# Recognizing a strand edge on a DUF1697 domain-containing protein

An exposed β-strand offers backbone hydrogen bonds that almost any sequence could make, so a binder must draw its specificity from the surfaces on either side. On the DUF1697 domain-containing protein from Auritidibacter sp. NML120636, these are an N-terminal loop and a C-terminal helix, both mixing nonpolar and charged side chains. The problem is to cover the former without stranding the latter away from water.

Target sequence: MSGGFGVDVPLLVRSADEIREVLDANPLKEIANDASKYLAVFLSKAPSPAQVAELEVEDFHPEVVKLSGRTAFVWTPNGVKDMRASSTALEQRFGVVATARSWNTLQKIAAAF

Starting design, a minibinder of 91 residues: QIAILARPRSVEEAIRLFESILREYGRPKATVSYNDDDDDDEERVEELARRLEELARRARSGSSIVLPIFVELDPNGGFNLTIVIKPERRR

Here is the predicted structure of the unmutated complex.
């Protein structure tokens, strides 16, 4: 559903429950200690199991990537500028639409429900 | 309730998307928040937020729809724009 609302802007839709599930899952909570450097990257489609396995054995040090369903969780300790596991990189790797939100912003979104 | 997670590449694309949503949802109440954690280009986020607030001001408070809006920079040169669509809360 590319370009929804009659405009050519990439977008995805998530329910309040889906956003809450992302926040509750929080799979990188043991290492992601700065909410401005912790991202949820929303994906238009879940990557295949083979794509997940391939990515999870790849070394992104110092970044950490964890895929779960239609969401990639990314810890980027050096900040978002020039990060390797960017939403653009994931788009290209998986052939999907991807868009990232910081953990700070996700928390604010969930509070607005 | 849903969140629209958009990646407009410019202020103009963001405005067009927001105008289309306003038409779809019939003059909703909209509130805009932005993240100023990034010390570069804060002014670009603030300008977009200001323009979205101006557009929202035309919406009259007869709609049962509320649009919380969140704006932050996309490191790749655009914006990460989130629009939450929710019913207006009971008084």
């Amino acid at each position: 559903m590319s370009g929804g609302f009659g405009v050519d802007v990439p977008l995805l839709v998530r329910s309040a429950d889906e956003i809450r599930e992302v926040l509750d899952a929080n799979p990188l909570k043991e290492i992601a200690n700065d909410a401005s450097k912790y991202l949820a990257v929303f994906l238009s489609k879940a990557p295949s199991p083979a794509q997940v396995a391939e990515l999870e054995v790849e070394d992104f040090h110092p970044e950490v990537v964890k895929l779960s369903g239609r969401t990639a969780f990314v810890w980027t300790p050096n900040g978002v500028k020039d990060m390797r596991a960017s939403s653009t990189a994931l788009e290209q790797r998986f052939g999907v639409v991807a868009t990232a939100r910081s953990w700070n912003t996700l928390q604010k979104i969930a509070a607005a429900f | 309730q849903i969140a629209i997670l958009a990646r407009p590449r410019s202020v103009e694309e963001a405005i067009r998307l927001f105008e289309s949503i306003l038409r779809e949802y019939g003059r909703p109440k909209a509130t805009v928040s932005y993240n100023d954690d990034d010390d570069d280009d804060e002014e670009r986020v603030e300008e977009l937020a200001r323009r979205l607030e101006e557009l929202a001001r035309r919406a009259r408070s007869g709609s049962s729809i509320v649009l919380p809006i969140f704006v932050e920079l996309d490191p790749n040169g655009g914006f990460n724009l989130t629009i939450v669509i929710k019913p207006e809360r009971r008084r």

Every structure and outcome here is computed, with no assay behind it. Each step alters the running best, and its substitutions carry forward only if the prediction improves. Substituted residues always belong to the binder.

## Step 1: Glu13→Arg and Leu17→Asp

In the binder's first helix, Glu13 grazes target Asp8 and Val9, while Leu17 rests against target Phe5, Val7 and Val9. The predicted call is that the pair sharply reduces binding. Neither new residue keeps a steady contact, and binder Arg7 loses its backbone bond to target Pro10. A carboxylate probably suits this nonpolar patch poorly.

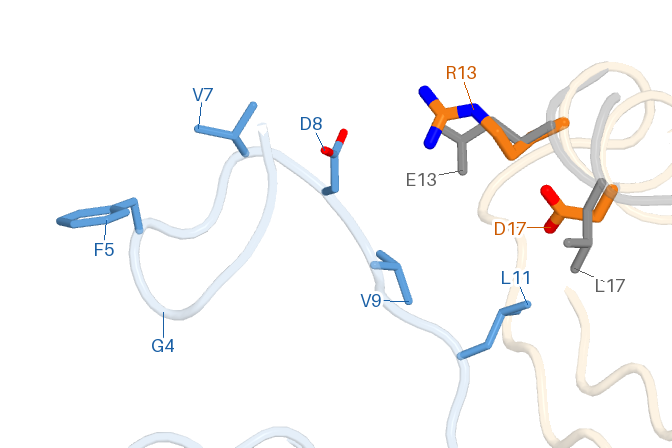
Leu17→Asp and Glu13→Arg near target Phe5, Val7, Asp8 and Val9, with old side chains gray, new ones orange and target residues blue. These views use one predicted model apiece and draw its polar contacts as dashes; a bond that most other predictions lack is treated as absent in the text.

## Step 2: Gln1→Tyr and Asn80→Gln

Gln1 pairs its backbone with target Ala16 and touches target Phe113; Asn80, in the fourth strand, hydrogen-bonds to target Ala100 and Arg101. The outcome is a predicted loss of binding. Tyr1 keeps the old contacts, but Gln80 drops the bond to Arg101, and bonds to target Ser102 and Ala112 also disappear. The longer amide may fit less well, though either substitution could be responsible.

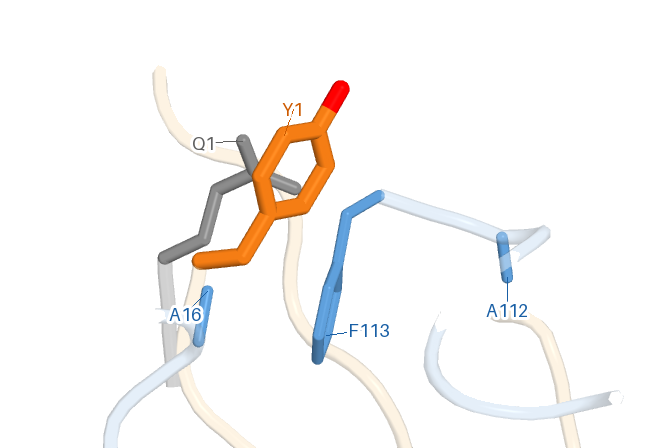
Gln1→Tyr beside target Ala16, Ala112 and Phe113.

## Step 3: Ala6→His and Arg7→Thr

Ala6 ends the first strand with a backbone bond to target Arg101. Arg7 forms a salt bridge with target Glu91, bonds to the target backbone at Pro10 and Ala98, and lies against target Thr99. Per the model, the pair probably impairs recognition severely. His6 adds contact with target Val9 and Leu11, but Thr7 makes only a hydrogen bond to Thr99. Threonine likely lacks the reach and charge to replace arginine.

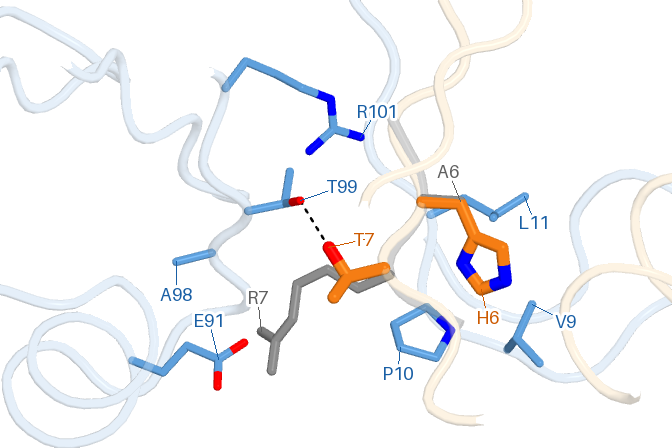
Ala6→His and Arg7→Thr among target Val9, Leu11, Glu91 and Thr99.

## Step 4: Arg7→Pro and Leu17→Tyr

Arg7 links target Pro10, Glu91 and Ala98, and Leu17 covers the target's N-terminal loop. Here the prediction is reduced binding. Pro7 merely leans on Pro10, while Tyr17 touches target Val7 and Leu11 instead of Phe5 and Val9. Proline has neither a charge nor a backbone NH to donate, which plausibly contributes.

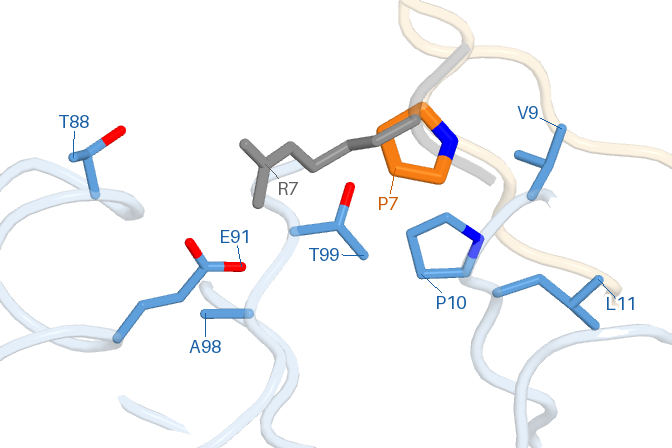
Arg7→Pro near target Pro10, Glu91, Ala98 and Thr99.

## Step 5: Ile2→Val and Glu72→Asp

Ile2 sits against target Val13, and Glu72, in the third strand, hydrogen-bonds to target Ser102 and Thr105. The computed outcome is no real change in binding. Val2 touches Val13 and target Ser15, and Asp72 still bonds to Thr105. Both shorter side chains preserve the original chemistry, which seems sufficient. The starting design remains the running best.

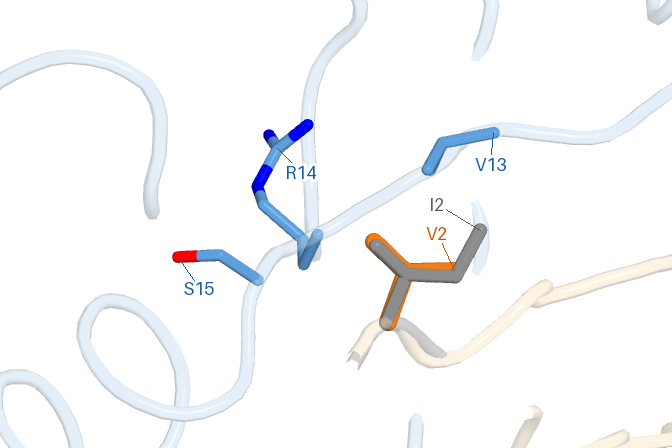
Ile2→Val beside target Val13, Arg14 and Ser15.

## Step 6: Leu5→Lys, Leu17→Phe, Phe70→Ser and Arg89→Leu

Leu5 pairs its backbone with target Leu12 and nestles among target Arg14, Phe42 and Arg101. Leu17 covers the target's loop, Phe70 lies on target Lys108, Ile109 and Ala112, and Arg89 bonds to the backbone of target Phe113. According to the model, the set probably damages recognition badly. No reliable complex emerges, so contacts cannot be read. A lysine between arginines and the loss of Phe70's ring are both plausible causes.

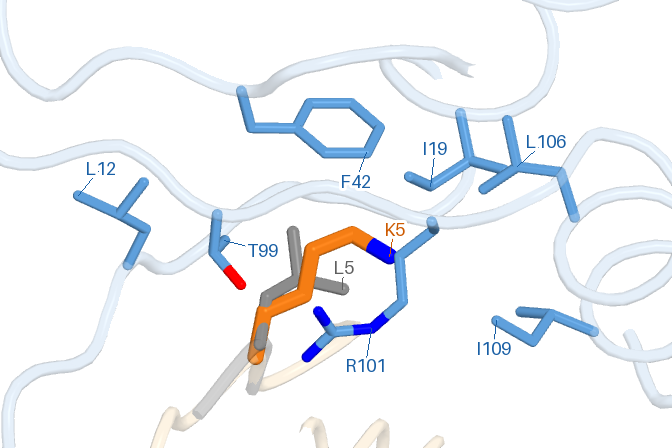
Leu5→Lys near target Leu12, Phe42 and Arg101.

## Step 7: Leu5→Asp, Arg7→Val, Asn35→Phe and Glu72→Asp

Leu5 contacts target Phe42, Arg7 reaches target Glu91, and Glu72 bonds to target Ser102 and Thr105, which Asn35 only brushes. The predicted call is greatly reduced binding. Asp5 keeps only its backbone pairing, Val7 and Asp72 make marginal contact, and Phe35 finds no steady partner. Despite the flanking target arginines, Asp5 forms no salt bridge, suggesting that this position needs nonpolar bulk.

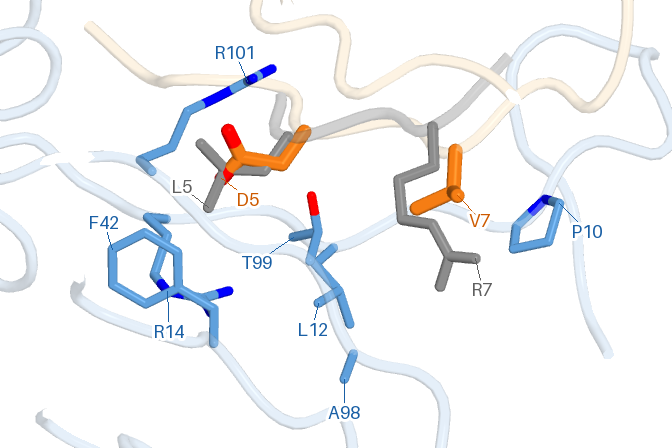
Leu5→Asp and Arg7→Val near target Pro10, Arg14, Phe42 and Arg101.

## Step 8: Glu13→Arg, Ile21→Val, Asp37→Glu and Ser64→Pro

Glu13 skims target Asp8 and Val9, Ile21 touches target Phe5, and the loop residues Asp37 and Ser64 have no steady partner. The outcome is a predicted gain in binding, and all four substitutions enter the running best.

Arg13 bonds to the backbone of Asp8, Val21 stays on Phe5, and Glu37 and Pro64 remain out of contact. Binder Leu17 now reaches target Leu11, and binder Tyr25 meets Phe5. The helix may hold the target's loop more closely, but no single substitution can be credited. The result also points to Asp17 as the likelier liability in step 1.

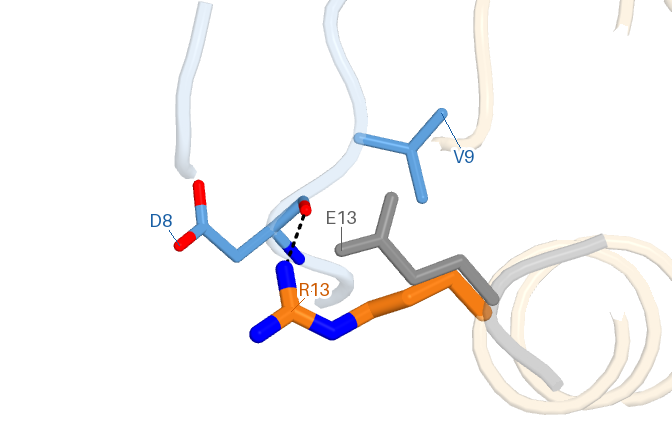
Glu13→Arg beside target Asp8 and Val9.

## Step 9: Gln1→Glu, Arg13→Glu, Ser20→Ala and Ser33→Val

Gln1 contacts target Ala16 and Phe113, Arg13 and Ser20 bond to the target backbone at Asp8 and Phe5 respectively, and Ser33 has no steady partner. Per the model, these changes probably impair recognition. Glu1 gains a salt bridge with target Arg20, but Glu13 and Ala20 give up their hydrogen bonds, and Val33 stays out of contact. The exposed ion pair apparently fails to offset the other changes.

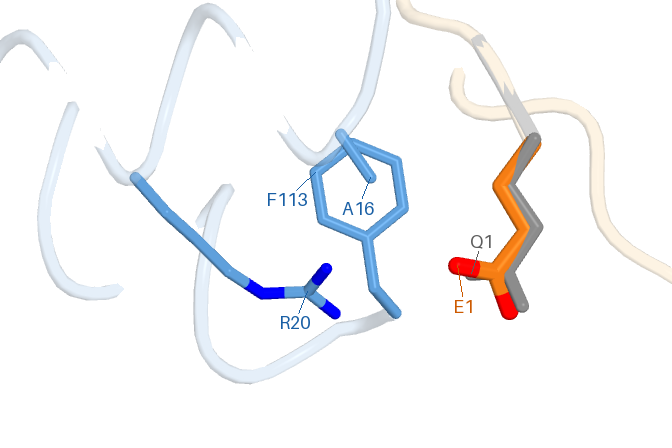
Gln1→Glu near target Ala16, Arg20 and Phe113.

## Step 10: Arg16→Met and Pro68→Val

Arg16, in the first helix, hardly reaches target Val7, while Pro68, in the third strand, touches target Ala112. The prediction is enhanced binding, and both substitutions join the running best. Met16 settles against Val7 and Val68 stays on Ala112, although binder Arg89 loses its bond to target Phe113. Methionine may extend the helix's nonpolar face, and valine generally suits a strand better than proline; their shares cannot be separated.

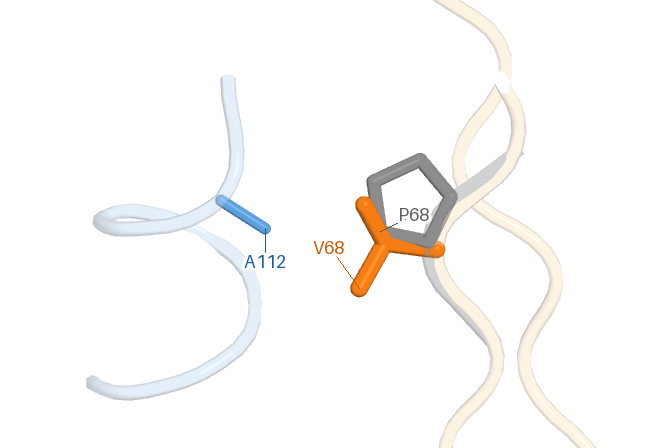
Pro68→Val against target Ala112.

## Step 11: Leu5→Glu, Leu81→Ile, Thr82→Glu and Lys86→Arg

Leu5 lies against target Phe42 and Arg101. In the fourth strand, Leu81's backbone and Thr82 bond to Arg101, Thr82 touches target Ile109, and Lys86 holds target Ala112 and Phe113. The computed outcome is a large loss of binding. The model cannot place the binder with confidence. Bringing carboxylates up against Phe42 and Ile109 is a likely, though unproven, cause.

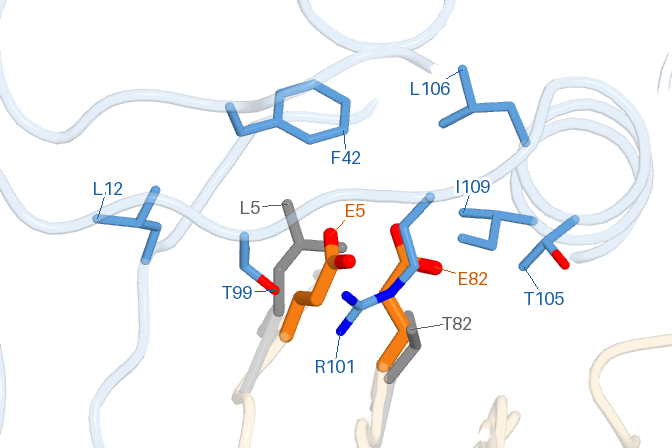
Leu5→Glu and Thr82→Glu, laid onto the earlier design's pose, near target Phe42, Arg101 and Ile109.

## Step 12: Arg13→Leu, Ser20→Gly, Tyr25→Asn and Phe70→Ile

In the running best, Arg13 rests on target Val9, Ser20 bonds to target Phe5, Tyr25 grazes it, and Phe70 spans target Lys108, Ile109 and Ala112. In the model, the set probably leaves recognition intact, and it is not kept. Leu13 retains Val9 and Ile70 retains Lys108 and Ile109, while Gly20 and Asn25 largely release Phe5. Nonpolar contact seems adequate at positions 13 and 70, and Ser20's bond looks dispensable.

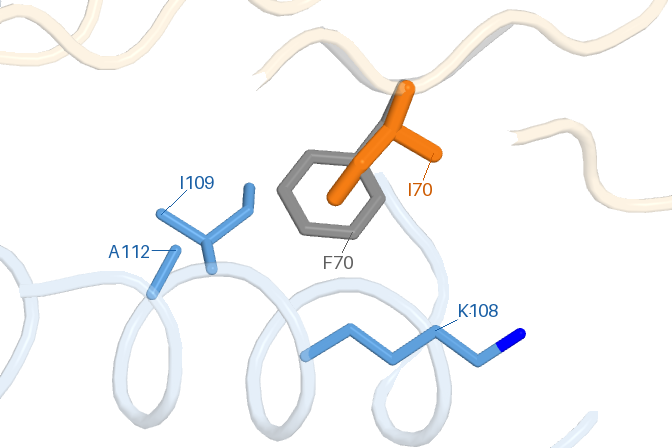
Phe70→Ile against target Lys108, Ile109 and Ala112.

## Step 13: Ala3→Lys, Leu17→Gln, Ser20→Arg and Asn35→Gln

Ala3 pairs its backbone with target Arg14, Leu17 covers target Phe5, Val9 and Leu11, Ser20 bonds to Phe5, and Asn35 brushes target Thr105 and Lys108. The predicted call is much weaker binding. The binder shifts, and its Ile2 takes over the pairing with Arg14. Lys3 moves to Leu11 and Gln17 keeps only Val9. A salt bridge from binder Arg20 to target Asp8 and a bond from Gln35 to Lys108 apparently cannot compensate for the slipped strand and reduced nonpolar contact.

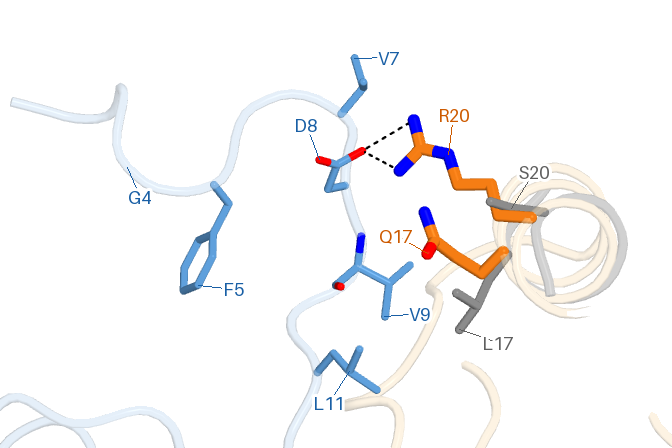
Leu17→Gln and Ser20→Arg near target Phe5, Asp8, Val9 and Leu11.

## Step 14: Ala3→Lys and Leu5→Tyr

Ala3 and Leu5 pair with the target strand at Arg14 and Leu12, with Leu5's side chain against target Phe42. The outcome is a large predicted loss of binding. Both new residues touch more of the target: Lys3 reaches Ala16, Ile109 and Phe113, and Tyr5 reaches Ile19. Yet binder Gln1 lets go of Ala16 and Phe113, suggesting that the added bulk pries up the strand's end.

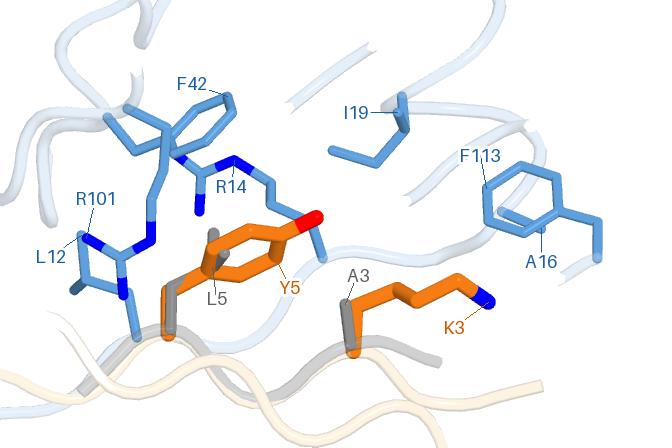
Leu5→Tyr and Ala3→Lys among target Arg14, Ile19, Phe42 and Phe113.

## Step 15: Gln1→Arg, Ala3→Lys, Tyr25→Trp and Asn76→Ser

Gln1 and Ala3 pair with target Ala16 and Arg14, Tyr25 skims target Phe5, and the loop residue Asn76 bonds to target Ser87. Per the model, the set probably impairs recognition greatly. Trp25 gains contact with Phe5, but Arg1 and Ser76 lose their hydrogen bonds. Lys3 again presses on target Phe113, from which binder Lys86 withdraws. Although never tried alone, Lys3 accompanies a large predicted loss each time, perhaps through crowding and repulsion from Arg14.

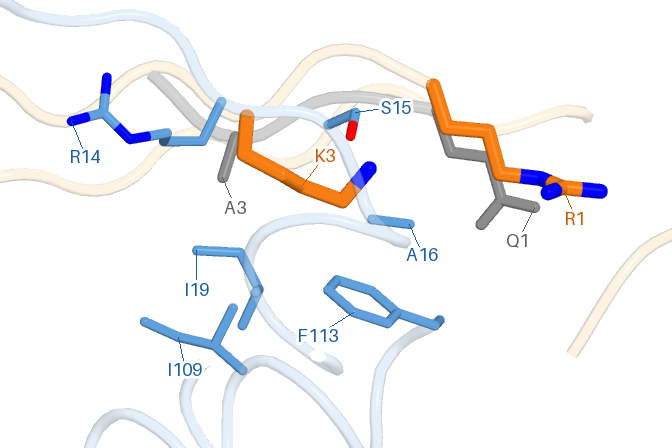
Ala3→Lys and Gln1→Arg near target Arg14, Ala16 and Phe113.

## Step 16: Arg13→Glu and Leu17→Phe

Arg13 touches target Val9, and Leu17 covers target Phe5, Val9 and Leu11. The prediction is essentially unchanged binding, so the running best stands. Glu13 makes only glancing contact, while Phe17 keeps leucine's partners and adds target Val7. Position 17 appears to accept a nonpolar ring, and a positive charge at position 13 seems optional.

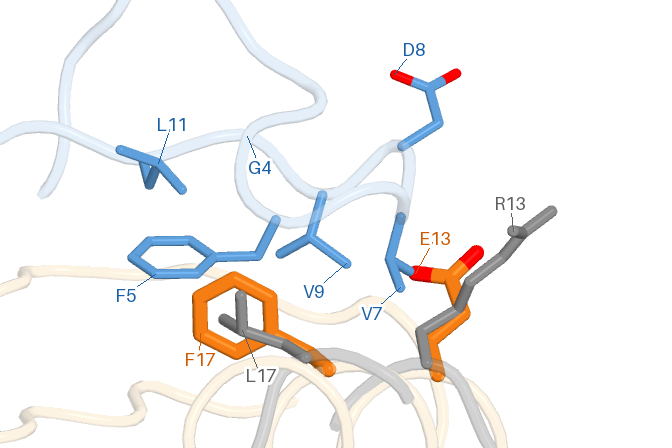
Leu17→Phe and Arg13→Glu near target Phe5, Val7, Val9 and Leu11.

## Step 17: Glu24→Ala and Glu43→Lys

Glu24 leans on target Phe5, and Glu43, in the second helix, has no steady partner. The computed outcome is no real change in binding, and neither substitution is kept. Ala24 still touches Phe5 and Lys43 stays out of contact, so neither carboxylate seems important.

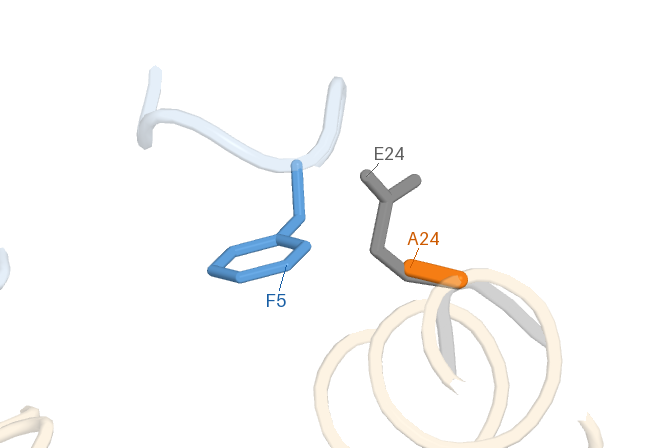
Glu24→Ala beside target Phe5.

## What this target asks of a binder

The overall best is the design from step 10, predicted to bind better than the start and with a confidently modelled interface. It carries Glu13→Arg, Arg16→Met, Ile21→Val, Asp37→Glu, Ser64→Pro and Pro68→Val.

Final design: QIAILARPRSVERAIMLFESVLREYGRPKATVSYNDEDDDDEERVEELARRLEELARRARSGSPIVLVIFVELDPNGGFNLTIVIKPERRR

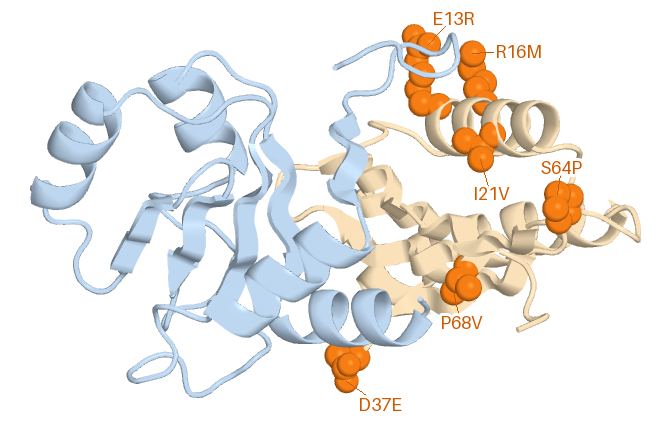
The whole final complex, with the target pale blue, the binder pale orange and side chains that differ from the start as orange spheres.

The predictions favor a first strand paired in register with target Leu12, Arg14 and Ala16. They favor small Ala3, aliphatic Leu5 against target Phe42, and Arg7, which is long enough to reach target Glu91 and Ala98.

On one flank, they favor a nonpolar helix face against target Phe5, Val7, Val9 and Leu11, with leucine or phenylalanine at binder position 17, supported by Met16 and Val21. On the other, they favor nonpolar residues at binder positions 68 and 70 over the target's C-terminal helix, with binder Asn80 and Thr82 bonding to target Arg101. Binder positions 13, 20 and 24 appear more forgiving.

Because substitutions always came in groups, these assignments are inferences. The predictions disfavor lysine at binder position 3, charge or extra bulk at 5, short side chains at 7, and aspartate or glutamine at 17. Extra contacts at the rim are not expected to repay a disturbed central strand.